Target, the CST complex subunit Stn1 N-terminal domain-containing protein from Tulasnellaceae: MPQQVEYARPTAISSIRSDQVGNKLRLAGRLLCYDNTTNLLLLSSGPSLDCVLVDITLCLAPRRTMPFLREEQVQIMVVGHLERMEERLPCPTLPPYSDPPEVDLSLVLRAILLDPVPELDLALWNASIVNHLPK

Starting minibinder, 67 residues: MEEIIQQIKDEFAEFERLASESGFSRMRGGHLRQFENYKEKFDELVKSGDEEKLRRLLQVVKDFVNA

The site centres on target residues L58 to R64, which run from a helix into a loop, and on a strand carrying I112 and L113. The binder's second helix makes most of the contacts, while its third helix and tail reach target K24 and H81. All structures here are computer predictions, and the outcomes are calculated from their interfaces rather than measured. Each round mutates the incumbent, the best design so far, and only a variant that beats it is carried forward.

## Round 1: Y38→F

Y38→F is predicted to weaken binding sharply. Binder Y38, on helix 2, hydrogen-bonds to the backbone of target I112, and with phenylalanine there is no reliable placement of the binder. Only the hydroxyl is removed, so that bond is probably an anchor.

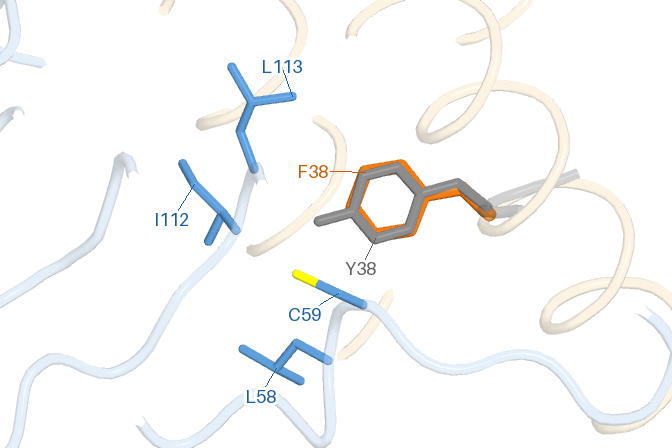
Y38→F near target I112 and L113, with the old side chain gray, the new one orange and target residues blue. These views use one predicted model apiece and draw its polar contacts as dashes; only those that persist from model to model count as bonds in the text.

## Round 2: Y38→W

Y38→W comes out far behind in the prediction, again without a dependable binding mode. Tryptophan can donate a hydrogen bond, but its bulkier ring presumably cannot present that donor to target I112 as tyrosine does.

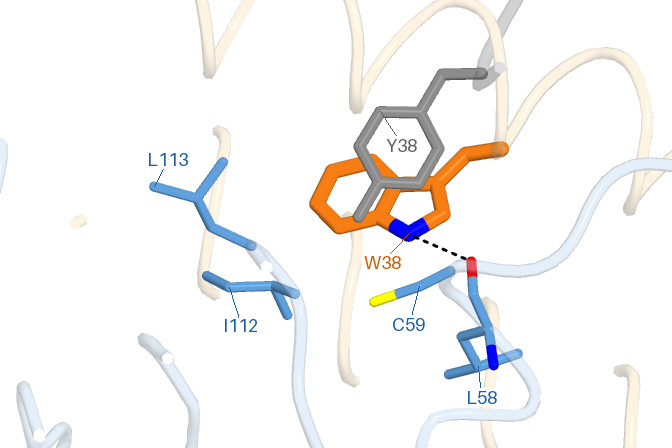
Y38→W beside target L58, C59, I112 and L113.

## Round 3: Y38→I + D63→G

With Y38→I + D63→G, predicted affinity is much lower and the docking is uncertain. Isoleucine cannot supply the bond to target I112, while glycine removes a side chain resting against target H81 and may loosen helix 3. Losing tyrosine could suffice, so the glycine's effect is unknown.

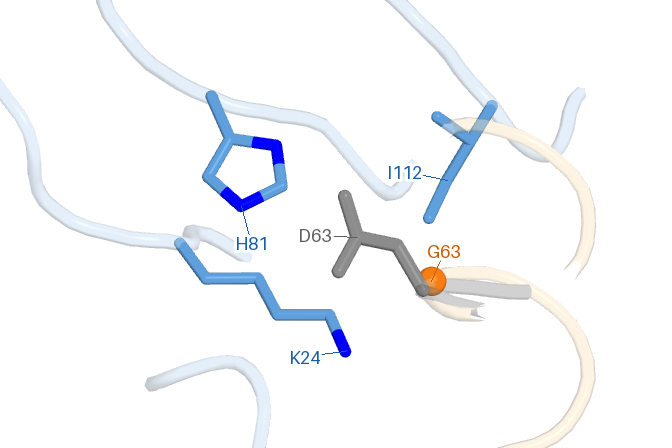
D63→G laid onto the earlier pose, near target K24, H81 and I112.

## Round 4: R56→Q + F64→Y

The modelled interface deteriorates with R56→Q + F64→Y, both on helix 3. Position 56 loses a faint contact with target L58, and Y64 grazes target I112 and L113 much as phenylalanine does. These small differences don't explain the result.

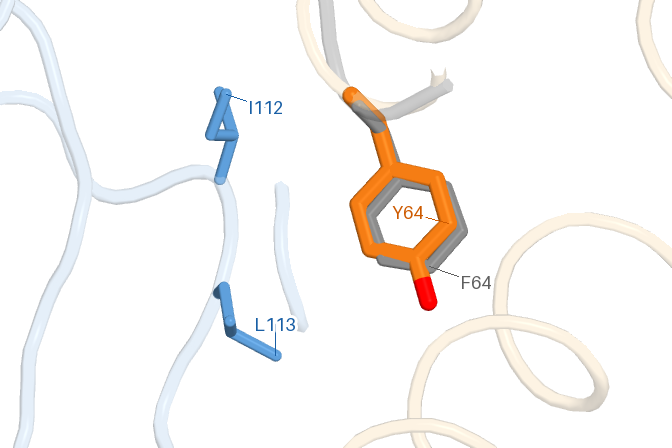
F64→Y beside target I112 and L113.

## Round 5: Q34→N

Predicted binding is weaker with Q34→N. On helix 2, Q34 lies against target C59 and L113 and hydrogen-bonds to the C59 backbone. Asparagine keeps the L113 contact but bonds to the target's L114 backbone instead. One methylene shorter, it apparently cannot reach the better partner.

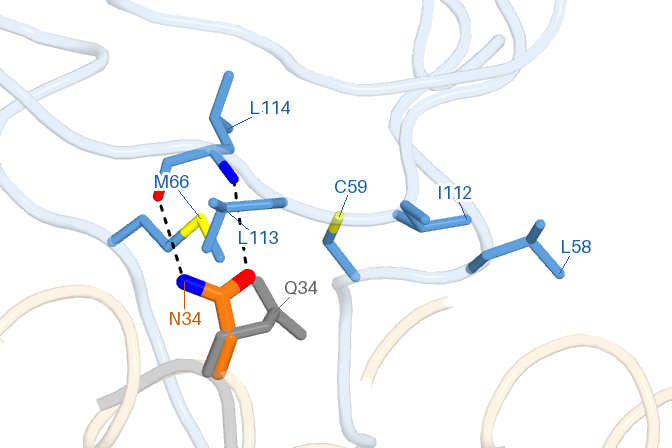
Q34→N among target C59, L113 and L114.

## Round 6: H31→Y

H31→Y is predicted to strengthen binding and joins the incumbent. This helix 2 position still rests on target L113 and now also hydrogen-bonds to target R26. The longer aromatic side chain seems to suit a spot where a leucine lies near a polar partner.

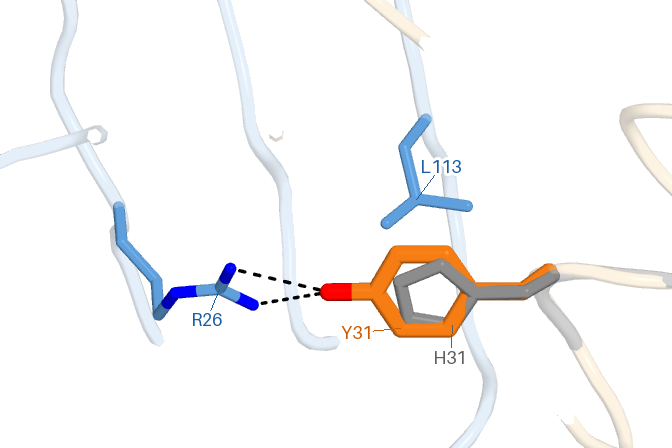
H31→Y with target R26 and L113.

## Round 7: Q34→N + E36→L

Q34→N + E36→L gives much lower predicted affinity. N34 again trades target C59 for L114, while L36 on helix 2 keeps glutamate's contact with target R64. Binder N37 loses its hydrogen bond to that arginine and binder E40 its packing there. New contacts from binder R33 to target T65 and M66 evidently don't compensate.

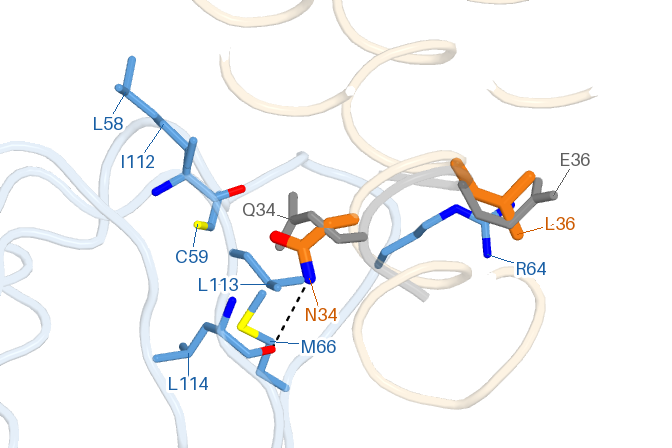
Q34→N + E36→L near target C59, R64 and L114.

## Round 8: R33→K + Q34→L

R33→K + Q34→L falls far behind in the prediction, yielding no trustworthy complex. Binder R33 only brushes the target, whereas leucine at 34 cannot make the side-chain bond to target C59. That is the likelier cause, though neither mutation is tested alone.

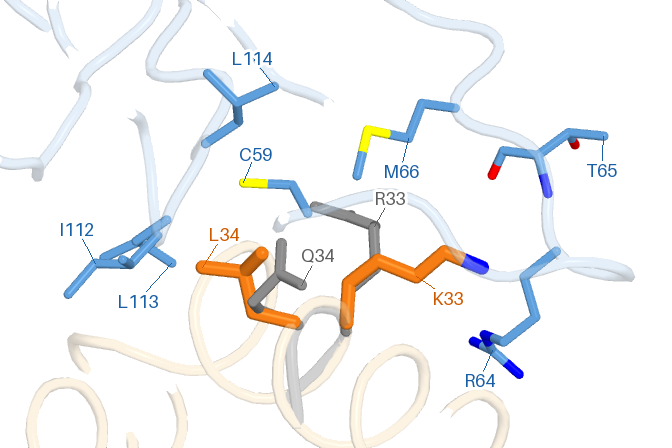
R33→K + Q34→L laid onto the earlier pose, near target C59, R64 and L113.

## Round 9: K41→Q + A67→P

The modelled interface improves with K41→Q + A67→P, and both are kept. On helix 2, K41 bonds to the target backbone at L60, whereas Q41 bonds at both L58 and L60, as suits an amide that can donate and accept. In the tail, P67 swaps a backbone hydrogen bond to target R26 for light contacts, including target A8 and V79. Either mutation could be responsible.

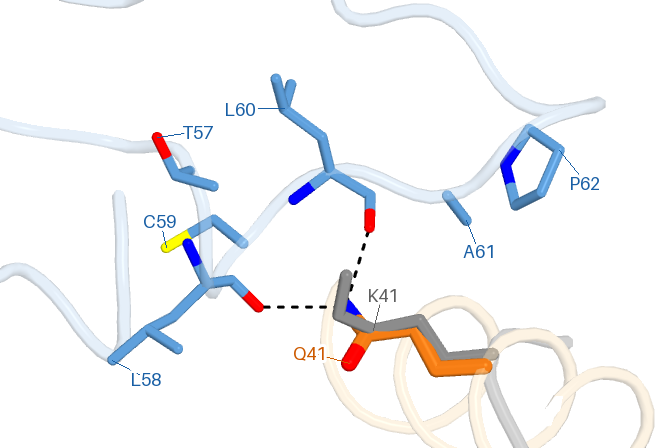
K41→Q alongside target L58, L60 and A61.

## Round 10: Q34→N + E36→L

On the updated incumbent, Q34→N + E36→L again makes predicted binding much weaker. N34 shifts from target C59 to L114, and L36 stays against target R64. This time binder Y31 loses its bond to target R26, while binder R33 picks up target M66.

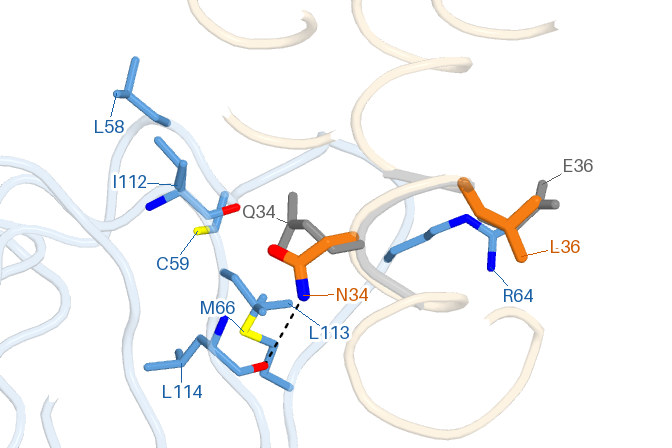
Q34→N + E36→L with target C59, R64, M66 and L114.

## Round 11: G29→P + E36→L

G29→P + E36→L comes out ahead in the prediction and becomes the incumbent. Neither residue at 29 makes a lasting target contact, and position 36 lies against target R64 as before, so contacts offer little explanation. Proline may steady the start of helix 2, or leucine may suit arginine's aliphatic stem. L36 is at least tolerated here, with Q34 intact.

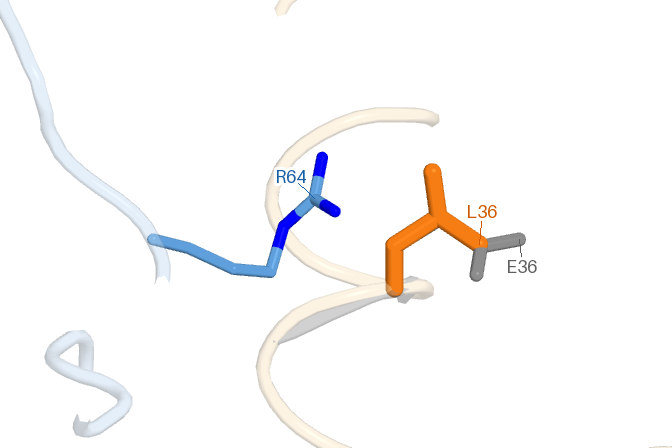
E36→L next to target R64.

## Round 12: R33→L + Q34→N

Predicted affinity is lower for R33→L + Q34→N. L33 settles against target R64 and M66, which arginine only skims, and binder F64 and P67 gain packing with target L113. However, N34 forfeits the target C59 bond and binder E40 slips off target R64, which seems to outweigh the added packing.

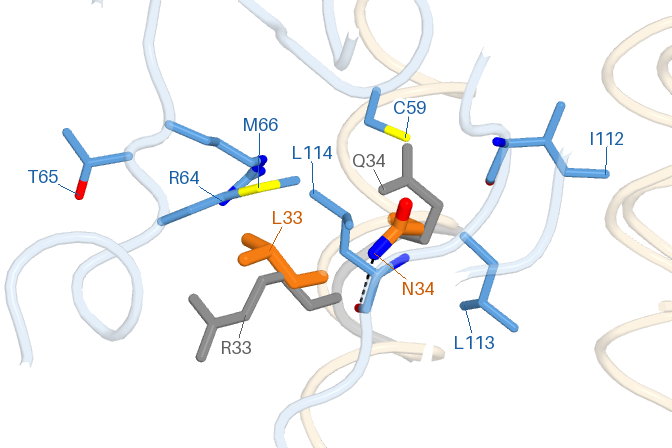
R33→L + Q34→N near target C59, R64, M66 and L114.

## Round 13: Q34→N + E44→V

Q34→N + E44→V is predicted to weaken binding. Besides the familiar switch at 34, valine removes the salt bridge from helix 2 to target R63 and finds no stable partner. Binder N37 and E40 also lose contacts with target R64. Since Q34→N is unfavorable alone, the salt bridge's worth remains unclear.

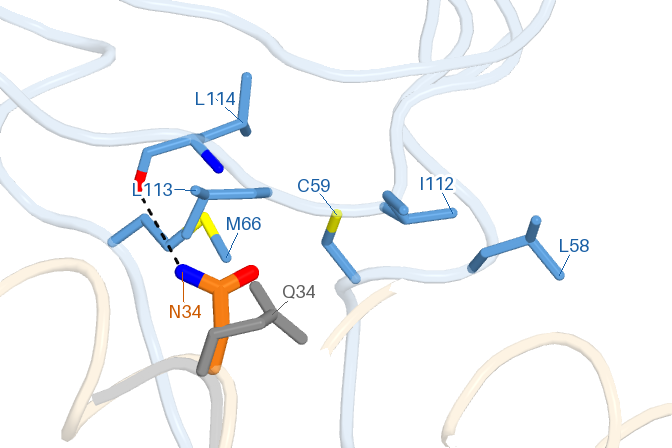
Q34→N beside target C59, L113 and L114.

## Round 14: R28→Q

With R28→Q, the modelled interface deteriorates badly. From the loop before helix 2, R28 forms salt bridges with target D115 and E119 and bonds to the target's P116 backbone. Glutamine merely grazes D115, suggesting that this acidic patch needs arginine's charge and reach.

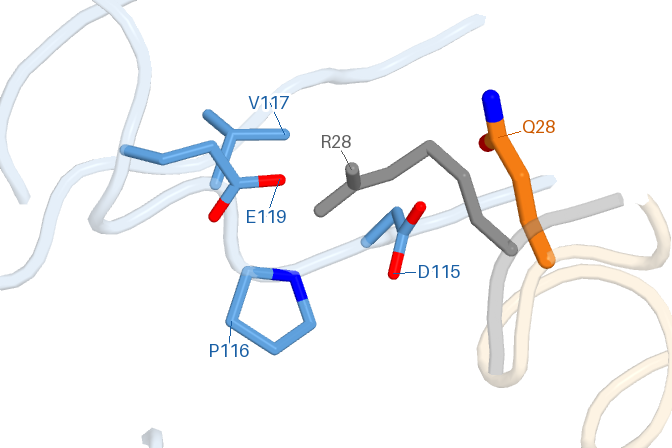
R28→Q facing target D115, P116 and E119.

## Round 15: E40→L + F64→D

Predicted binding is far weaker with E40→L + F64→D, and no convincing pose emerges. In the incumbent, E40 on helix 2 lies along target A61 to R64, holding R63 by a salt bridge and a backbone hydrogen bond. Leucine can make neither, and D64 would put a charge near hydrophobic target I112 and L113. Both may contribute.

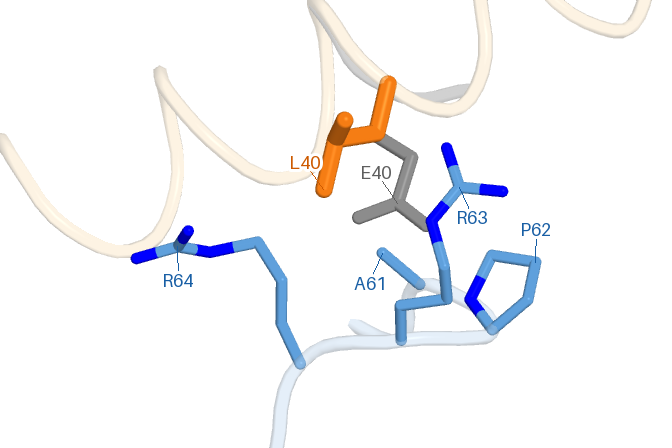
E40→L laid onto the earlier pose, beside target A61 to R64.

## Round 16: R28→T + E40→Q

R28→T + E40→Q comes out behind in the prediction. T28 hydrogen-bonds to target D115, and Q40 bonds to the target backbone at P62 instead of R63, but both positions lose their salt bridges. Neutral polar groups appear to replace the charges only partly.

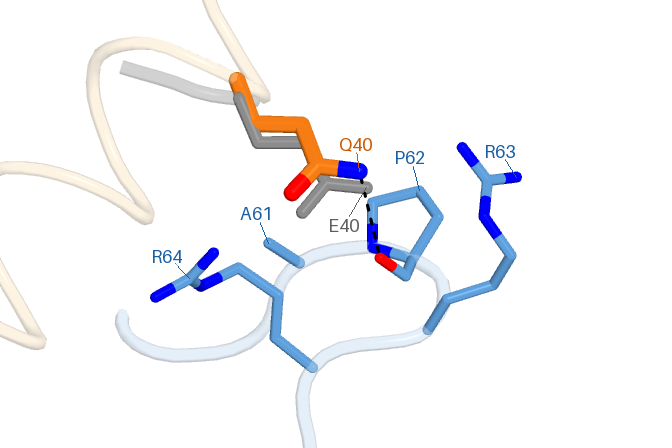
E40→Q with target A61, P62, R63 and R64.

## Round 17: Q41→F + E44→R

Q41→F + E44→R lowers predicted affinity. F41 leans on target L58 but gives up glutamine's backbone bonds, and R44 replaces the salt bridge to target R63 with a like charge. Binder Q34 also loses its bond to target C59. Binder R33 gains contacts, apparently too little to offset these losses.

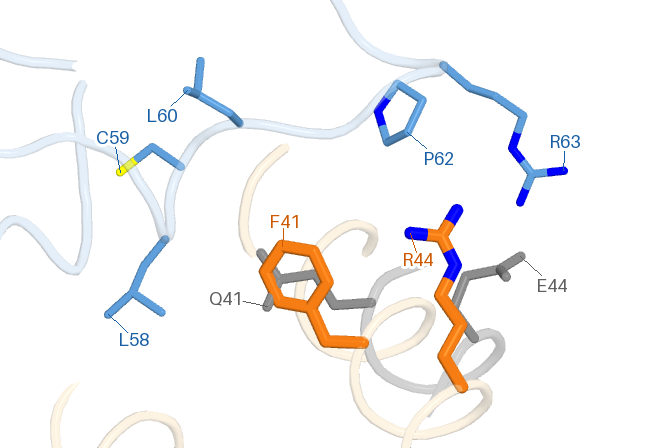
Q41→F + E44→R near target L58, L60, P62 and R63.

## The final design

The best design is the round 11 incumbent, carrying H31→Y + K41→Q + A67→P + G29→P + E36→L. Its interface is confidently modelled, and its predicted binding is much stronger than the starting design's.

Final sequence: MEEIIQQIKDEFAEFERLASESGFSRMRPGYLRQFLNYKEQFDELVKSGDEEKLRRLLQVVKDFVNP

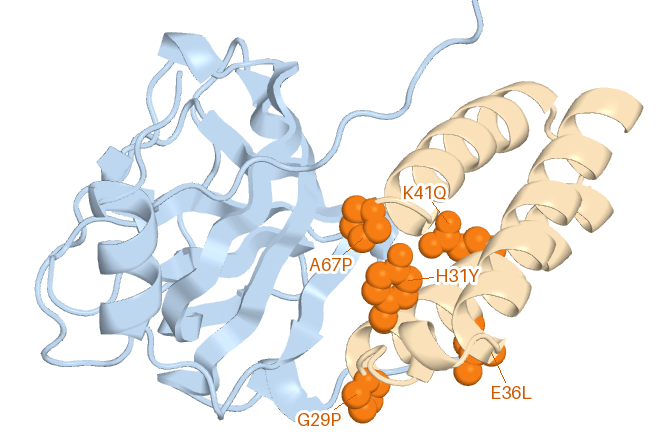
The final complex, with the target pale blue, the binder pale orange and side chains that differ from the start as orange spheres.

Above all, the predictions favor a helix whose polar side chains meet the target's exposed backbone: tyrosine at 38 for target I112, glutamine at 34 and asparagine at 37 (never varied) for target C59, and glutamine at 41 for target L58 and L60. Complementary charges flank this core, with arginine at 28 facing target D115 and E119, and glutamates at 40 and 44 facing target R63.

Tyrosine is preferred to histidine at 31, against target L113, although its bond to target R26 is absent from the final model. Binder V60 covers target L58 and I112. Binder P29, L36, Q41 and P67 each arrive in a paired mutation, so their individual value is unresolved.

The predictions argue against replacing binder Y38, shortening Q34 or neutralizing R28. With less certainty, they also disfavor hydrophobic residues at 34, 40, 41 and 44, where a nonpolar side chain sacrifices a hydrogen bond or salt bridge.